Mutations in an antibody Fv against Anaerobranca YlbF

The binder covers a largely helical surface of YlbF, a YheA/YmcA/DUF963 family regulator from Anaerobranca. One part of this surface mixes aromatic and aliphatic side chains with amides, and another is rich in charged residues. All structures and binding outcomes here are computed predictions, and none comes from an assay.

Target sequence: MNIYDKAYELAKSLKELPEYKEYQRLAEIIKKDSNTLEILLDFRKKNYEIQKMQLAGKTVDPKKIEEGKKLYEIIKLNKYANDFLAMEYRLGKIILDLQRILGESIKMEFPVEDITH

Starting heavy and light variable domains: VH: QVQLQQSGPGLVKPSQTLSLTCGISGDLSHTRYAEWNWLRQSPSRGLEWLGRTYMSSSGKNDYAVSMKSRITINPDTSRNQFSLQLNSVTPEDTAVYYCARNGEGSSISSRDLIEVWGRGTLVTVSS VL: QSVLTQPPSASGTPGQRVTISCSGSSSYFWLMMVNWYQQVPGKPPKLLIYYDNERPSGVSDRFSGSKSGTSASLAISGLQSEDEADYYCEAVDQYTQKPVFGGGTKLTVL

Co-folded model of the target and the binder:
């Protein structure tokens, strides 16, 4: 079996995950409620900006942190938005696990000591 | 079901190396997918996460920042076990040490939660 | 680098509702998911609450979790003598993906 057949089998298995099915169901519900969708997109944008700065080792503007906290409190009151973010978090963990497994299984590093001389 | 069996000496002298082993038995089908942790617990500091291994050929592990200079976790996939080595111990390293695994069985939704724990091993660091 | 702070002790009488707090030193606490563990003396910790407010199968609905932007809370309703234990909160640092535990709360049932 070639690697692309296995990749499509993996993709099929990912689509069957309860986390994926719930994520998609919630996305469809939220898309029909423009008010909830707007709040969720604003929260995700703020969240992304904060995480990007943390990964770069930068200090985040306290005003952005406070804005994020306020949006979080609003999101908590909306069950669909809150559940959507929880499923996104769980799926993200699964994707990180898959990336780790692939990266650990394949070594692209060639020994320099054996060749350079 | 996975079971964890801990072994190792319960007394270690200051400046020496603490060494513990955690054996894995039961359902081993997910050994390479799981996260295998070491933790410890003392009255003064409560529960502390020390590090984890992925039981992988790359040997990449994660360690707590406070322990990074002294800790090594060694997976041994051929024996279905993983060990803890903590160098240069002091009496402050006296604690009950636990090995633990994230999740149980094939449940994907609980894979990042520490659910399976060993019984614990009291290690005393004393002259 | 995140620190989770819990009160060192809590107490209540049978039938009461008790809450145990867990506050994070990180300005980013609202980005973290909080788990709770129960530890009966002489036993290893046992997962009690995960992802802020979810219960594993077999955990009584007397236990509930909640989280705000600055703190998390474990609530125990209908307090029973069997609930006397140590309780730990845990959060995973989203940047490092490493867990951090609170100092623990010893719950006494009077």

Numbering is sequential along each chain. Binder residues are marked heavy or light, and each variant is compared with its parent, the best design up to that point.

With light Y28L, L31E and E54Q in place, predicted binding falls sharply. In the parent, light Y28 lies against target I50, Q54 and I65, light L31 meets target N47, and light E54 only grazes target R90. The variant has no reliable pose, so the cause is uncertain, but losing a ring and adding a charge in light CDR1 may both be costly. The parent is kept.

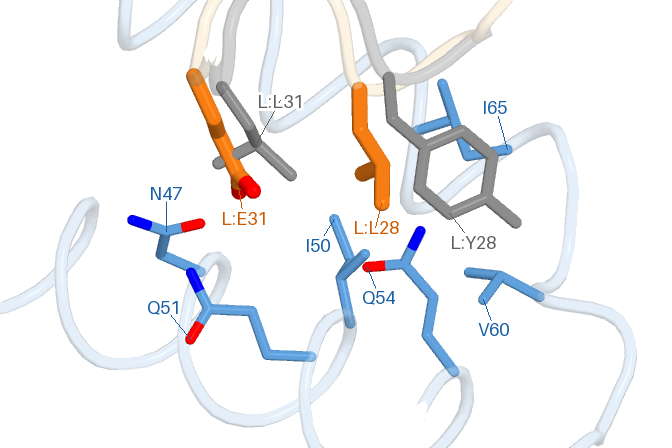
Light Y28L and L31E, overlaid on the parent's pose near target N47, I50, Q54 and I65, with old side chains gray, new ones orange and target residues blue. Only one of the repeated predictions is pictured each time, with dashes for its possible hydrogen bonds; the text goes by what most predictions agree on, which may be fewer bonds.

Heavy W36F with light Y28N and W30E makes predicted binding much weaker. Heavy W36 has no stable target contact, whereas light W30 rests against target F43, I50, G68, K69 and Y72. The model cannot place the variant with confidence, plausibly because smaller polar groups replace both rings on this mostly nonpolar patch. The mutations are dropped.

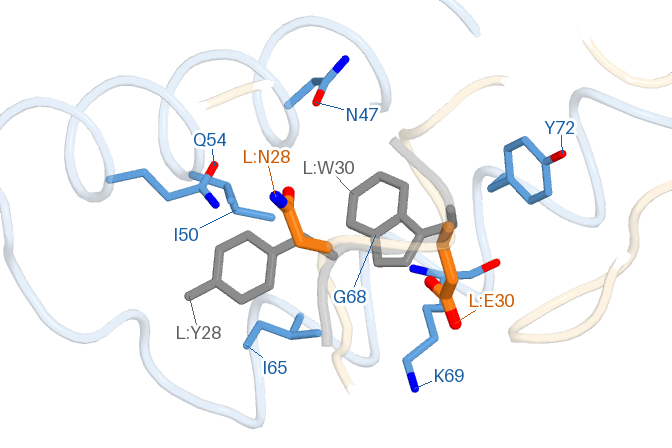
Light W30E and Y28N, overlaid on the parent's pose near target I50, Q54, I65 and Y72.

In the variant with heavy I108G and light W30E and L31D, predicted recognition of the target is far poorer than in the parent. It gives up the side chain that meets target I94 and puts adjacent carboxylates into light CDR1, where shedding their water would probably be expensive. No dependable pose emerges, and the starting design remains the parent.

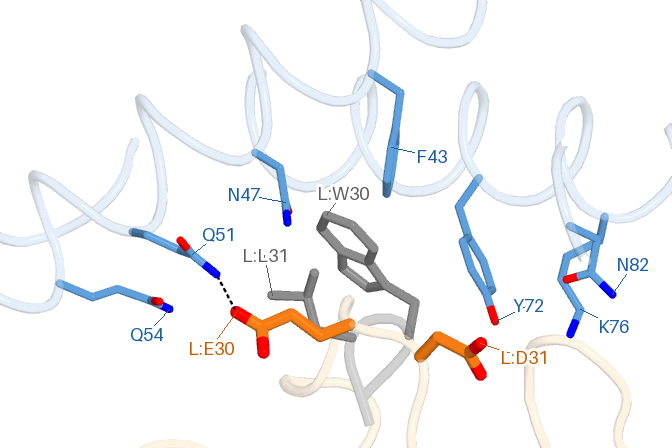
Light W30E and L31D, with target F43, N47 and Y72.

The light E54Y form of the binder is predicted to grip the target more tightly. The glutamate barely reaches target R90, but the tyrosine hydrogen-bonds to target D83 and lies against A86. A neutral donor with a broad ring seems to suit this acidic residue and its small neighbor better than another acid does. Elsewhere, heavy S109 gains a backbone hydrogen bond to target R90, and light K67 settles against target Y72. This variant becomes the parent.

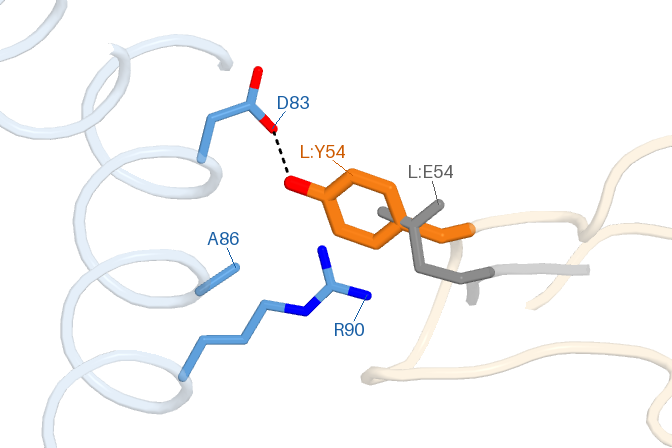
Light E54Y, with target D83, A86 and R90.

With heavy S110L and light W30F and Y54E in place, the binder appears in the model to underperform the parent. The reversion undoes the contacts just gained. Light F30 keeps target F43, G68, K69 and Y72 but loses I50 and I65, and heavy L110 finds no lasting partner. The reversion probably contributes, given its isolated effect above, and the variant is set aside.

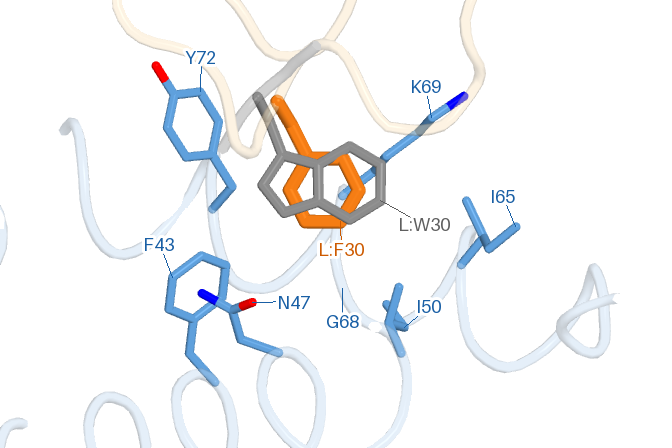
Light W30F, with target F43, I50, I65 and Y72.

As long as heavy H30G and light W30G are both included, the binder is expected to fall far short of the parent. Heavy H30 makes no regular target contact, so the likelier cause is removal of the light W30 ring from the patch around target F43 and Y72. Glycines may also loosen both loops. The pose is unresolved, and neither mutation is kept.

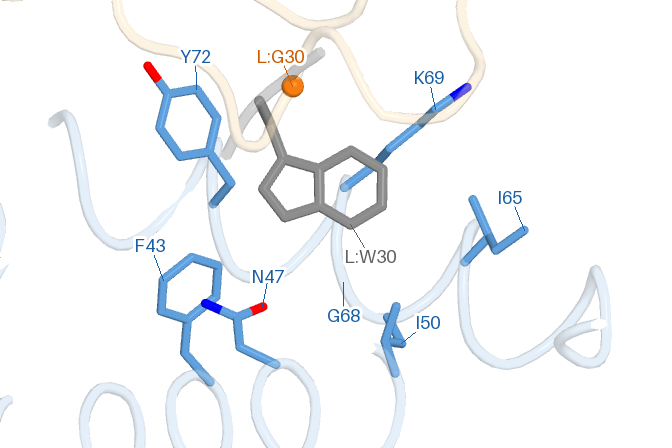
Light W30G, overlaid on the parent's pose near target F43, I50, K69 and Y72.

With light D52L and Y54W in place, predicted binding falls. Light position 52 only brushes target Y72 with either side chain. The tryptophan still hydrogen-bonds to target D83, but it packs against D83 and M87 instead of A86, and heavy S109 loses its bond to target R90. The larger ring may fit less well, although its effect is not isolated. The parent stands.

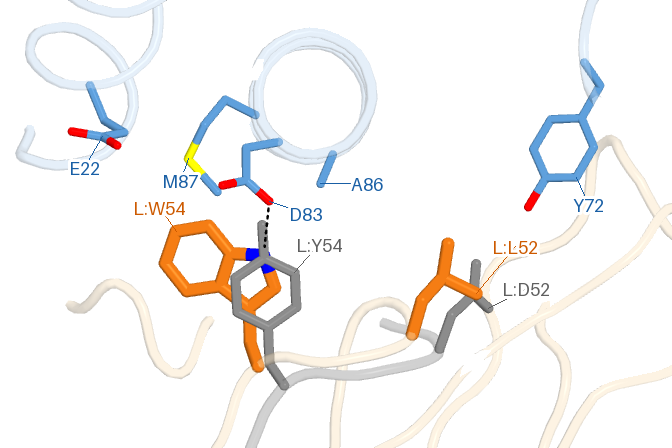
Light Y54W and D52L, with target Y72, D83, A86 and M87.

Light V92I with Y95P makes predicted binding essentially no different. Light position 92 stays at the margin of target Y89, while the proline gives up the tyrosine's hydrogen bond and packing with target Q54. Those contacts appear dispensable in this background, and the parent is retained.

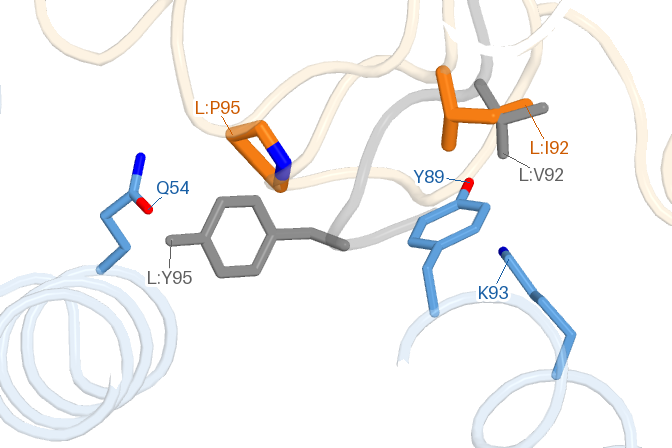
Light Y95P and V92I, with target Q54, Y89 and K93.

In the variant with heavy R111K and light W30F and Q94L, predicted recognition is improved over the parent. The lysine keeps the salt bridge to target D97 without the arginine's close approach to target R100, which may ease repulsion. Light F30 again holds target F43, G68, K69 and Y72 while releasing I50 and I65. Light L94 trades a glancing contact with target Q51 for no stable one. Nearby, light S27 now meets target I65 and light L31 reaches target F43. Credit cannot be divided, but phenylalanine is evidently tolerated at light position 30. All three mutations are carried forward.

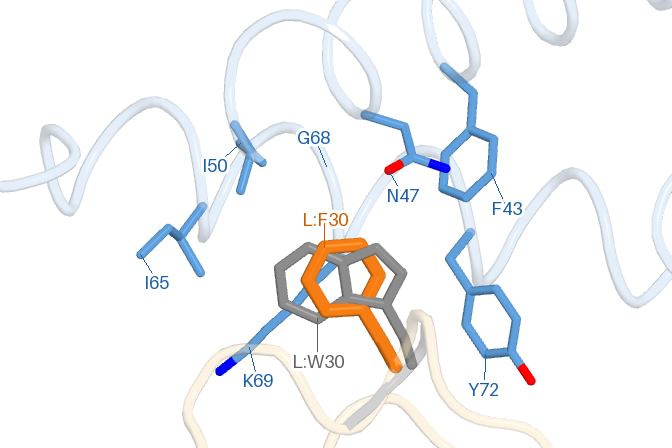
Light W30F, with target F43, G68, K69 and Y72.

The form carrying heavy K60Y and D112Q and light L31H is predicted to grip the target far less tightly. In the parent, heavy K60 skims target E104, heavy D112 lies against target K93, and light L31 contacts target F43 and N47. Removing an acid beside a lysine and making the leucine site polar could each matter, but there is no trustworthy pose to examine. The variant is discarded.

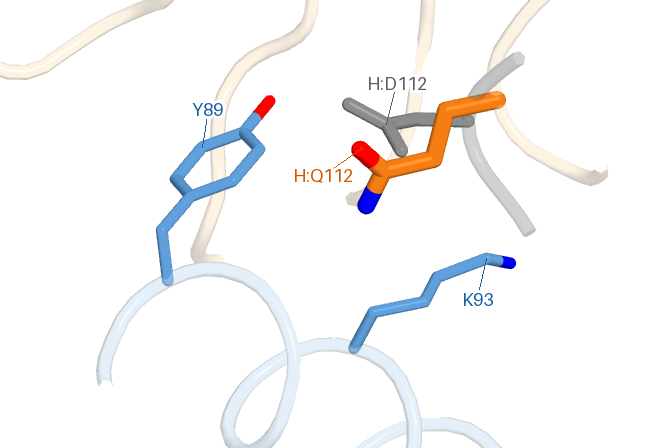
Heavy D112Q, with target Y89 and K93.

With light L31N and Y51V in place, the modelled binder appears to underperform the parent by a wide margin. The mutations remove the leucine beside target F43 and N47 and the ring against target Y89 and R90, and no pose is well supported. Each polar replacement of light L31 accompanies a large predicted loss, which suggests a nonpolar preference, though none is tested alone. The parent is unchanged.

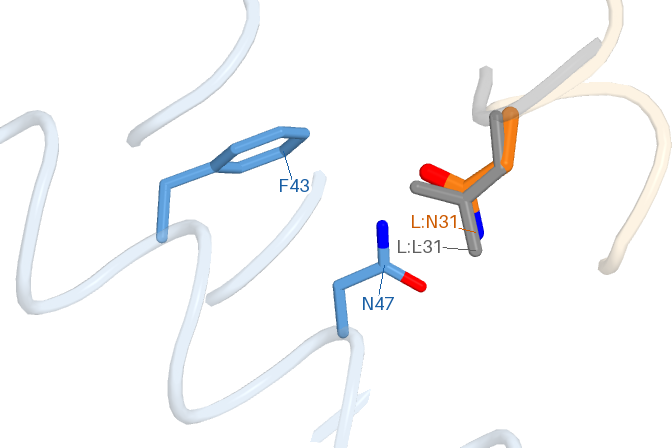
Light L31N, overlaid on the parent's pose near target F43 and N47.

As long as light F30Y and D93G are included, the binder is expected to outbind the parent. The tyrosine covers the same target residues as the phenylalanine, and the glycine grazes target Y89 where the aspartate had no stable contact. Light V92 gains a backbone hydrogen bond to target Y89, and heavy E35 forms a salt bridge with target K93, perhaps because glycine lets light CDR3 settle differently. The predicted gain comes despite heavy K111 nearing target K93, light L31 leaving target F43, and light D52 and K67 losing their contacts with target Y72. Both mutations enter the parent.

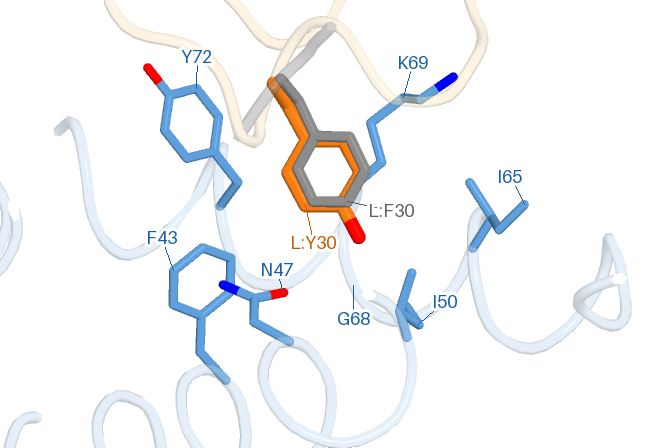
Light F30Y, with target F43, G68, K69 and Y72.

With light S27F, Y28T and Q97L in place, predicted binding falls. Light Y28 spans target I50, Q54, V60 and I65, whereas threonine reaches only I65. Light F27 moves from the serine's marginal contact to packing on that same isoleucine, and light L97 stays against target K93. The light V92 backbone bond is also lost. The new ring apparently fails to replace the old one's coverage, and the variant is dropped.

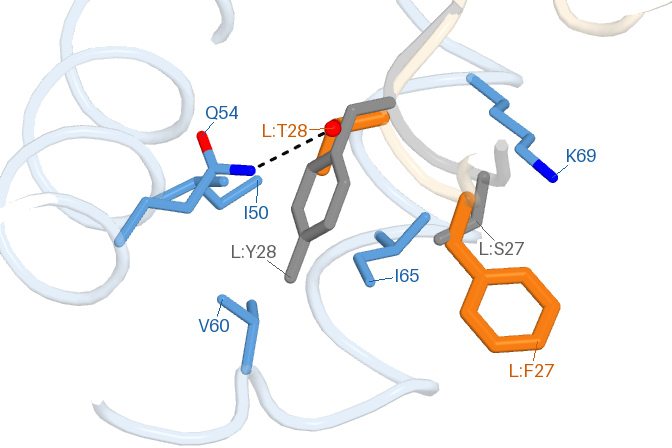
Light Y28T and S27F, with target I50, Q54, V60 and I65.

Light Y28A, Y51I and Y95T together make predicted binding weaker. Light A28 hardly reaches target Q54 and I65. Light I51 keeps target R90 but exchanges Y89 for A86, and light T95 keeps target L55 while losing Q51 and L96. Heavy S109 gains a hydrogen bond to target E19, but heavy D112 leaves target K93 and the light V92 bond disappears. Reduced aromatic packing is a plausible cause, and the parent is kept.

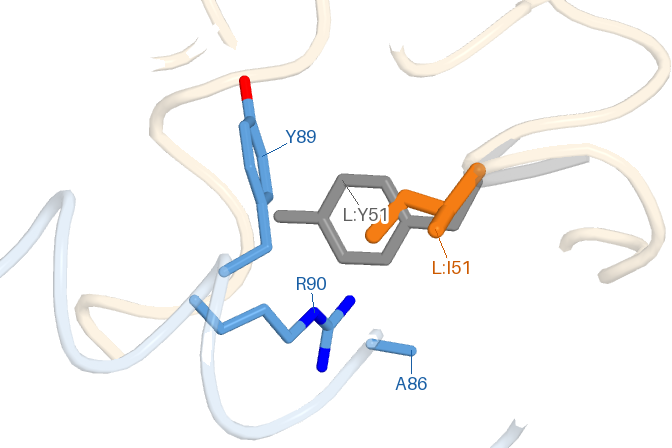
Light Y51I, with target A86, Y89 and R90.

In the heavy E35Y variant, predicted recognition is poorer than in the parent. The glutamate pairs with target K93 despite lying near the like charge of D97, while the tyrosine only skims target R100. Hydrogen bonds from heavy S56 to target E104 and from light V92 to target Y89 are lost, and others form from heavy S109 to target E19 and R90 and from heavy D112 to target Y89. This single mutation suggests that the salt bridge is worth the nearby repulsion, and the glutamate stays.

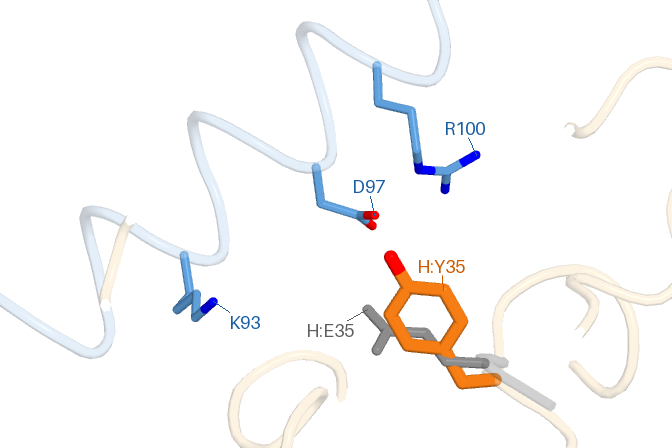
Heavy E35Y, with target K93, D97 and R100.

The light M33Y and G93F form is predicted to grip the target less tightly. Light Y33 keeps the methionine's contact with target Y89 and adds hydrogen bonds to the backbone of target L85 and A86. Light F93 packs on target Q51, and light Y30 hydrogen-bonds to target N47. These additions do not explain the decline, although the light V92 backbone bond is again lost, possibly because of the added bulk. Neither mutation is adopted.

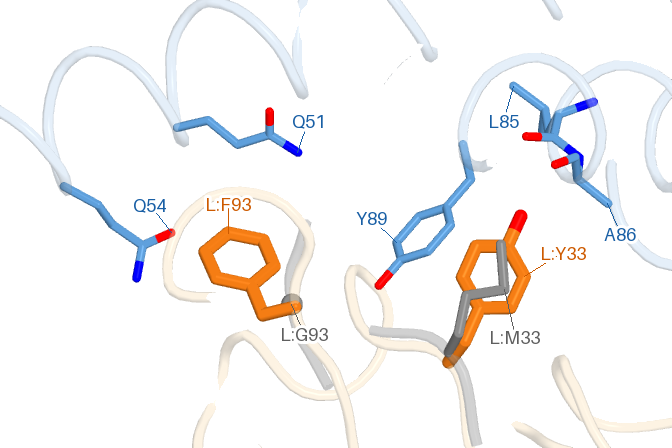
Light M33Y and G93F, with target Q51, L85, A86 and Y89.

The best design overall is the parent established by light F30Y and D93G. It differs from the start by heavy R111K and light W30Y, E54Y, D93G and Q94L, and its predicted binding is far stronger. In its confidently modelled interface, light L94 now lies against target Y89, G92, K93 and L96.

Final sequences: VH: QVQLQQSGPGLVKPSQTLSLTCGISGDLSHTRYAEWNWLRQSPSRGLEWLGRTYMSSSGKNDYAVSMKSRITINPDTSRNQFSLQLNSVTPEDTAVYYCARNGEGSSISSKDLIEVWGRGTLVTVSS VL: QSVLTQPPSASGTPGQRVTISCSGSSSYFYLMMVNWYQQVPGKPPKLLIYYDNYRPSGVSDRFSGSKSGTSASLAISGLQSEDEADYYCEAVGLYTQKPVFGGGTKLTVL

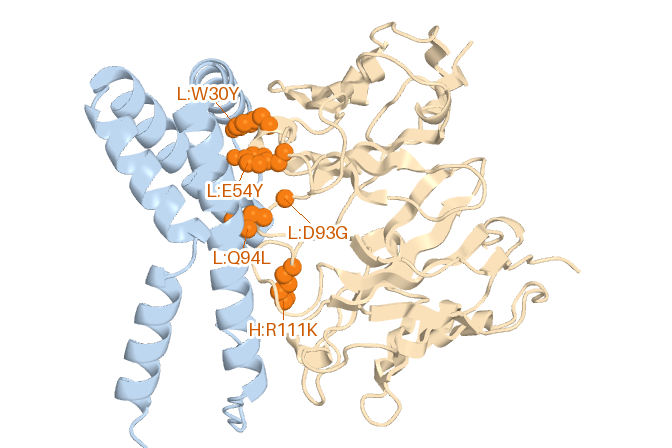
The final complex, with the target pale blue, the binder pale orange and side chains that differ from the start as orange spheres.

The predictions favor aromatic cover from light CDR1: tyrosine at position 28 over target I50, Q54, V60 and I65, and a ring at position 30 against target F43, G68, K69 and Y72, with leucine beside it at position 31. In light CDR2, they favor tyrosine at position 51 against target Y89 and R90, and at position 54 as a donor to target D83. Glycine at light 93 and leucine at light 94 accompany the best fit around target Y89. The charged region appears to want an acid at heavy 35 for target K93 and a base at heavy 111 for target D97. The changes to avoid are small or acidic replacements for the light CDR1 rings, polar residues at light 31, a return to glutamate at light 54 and loss of the heavy E35 salt bridge. Only the preferences at light 54 and heavy 35 rest on single mutations, and the rest are inferred from combinations.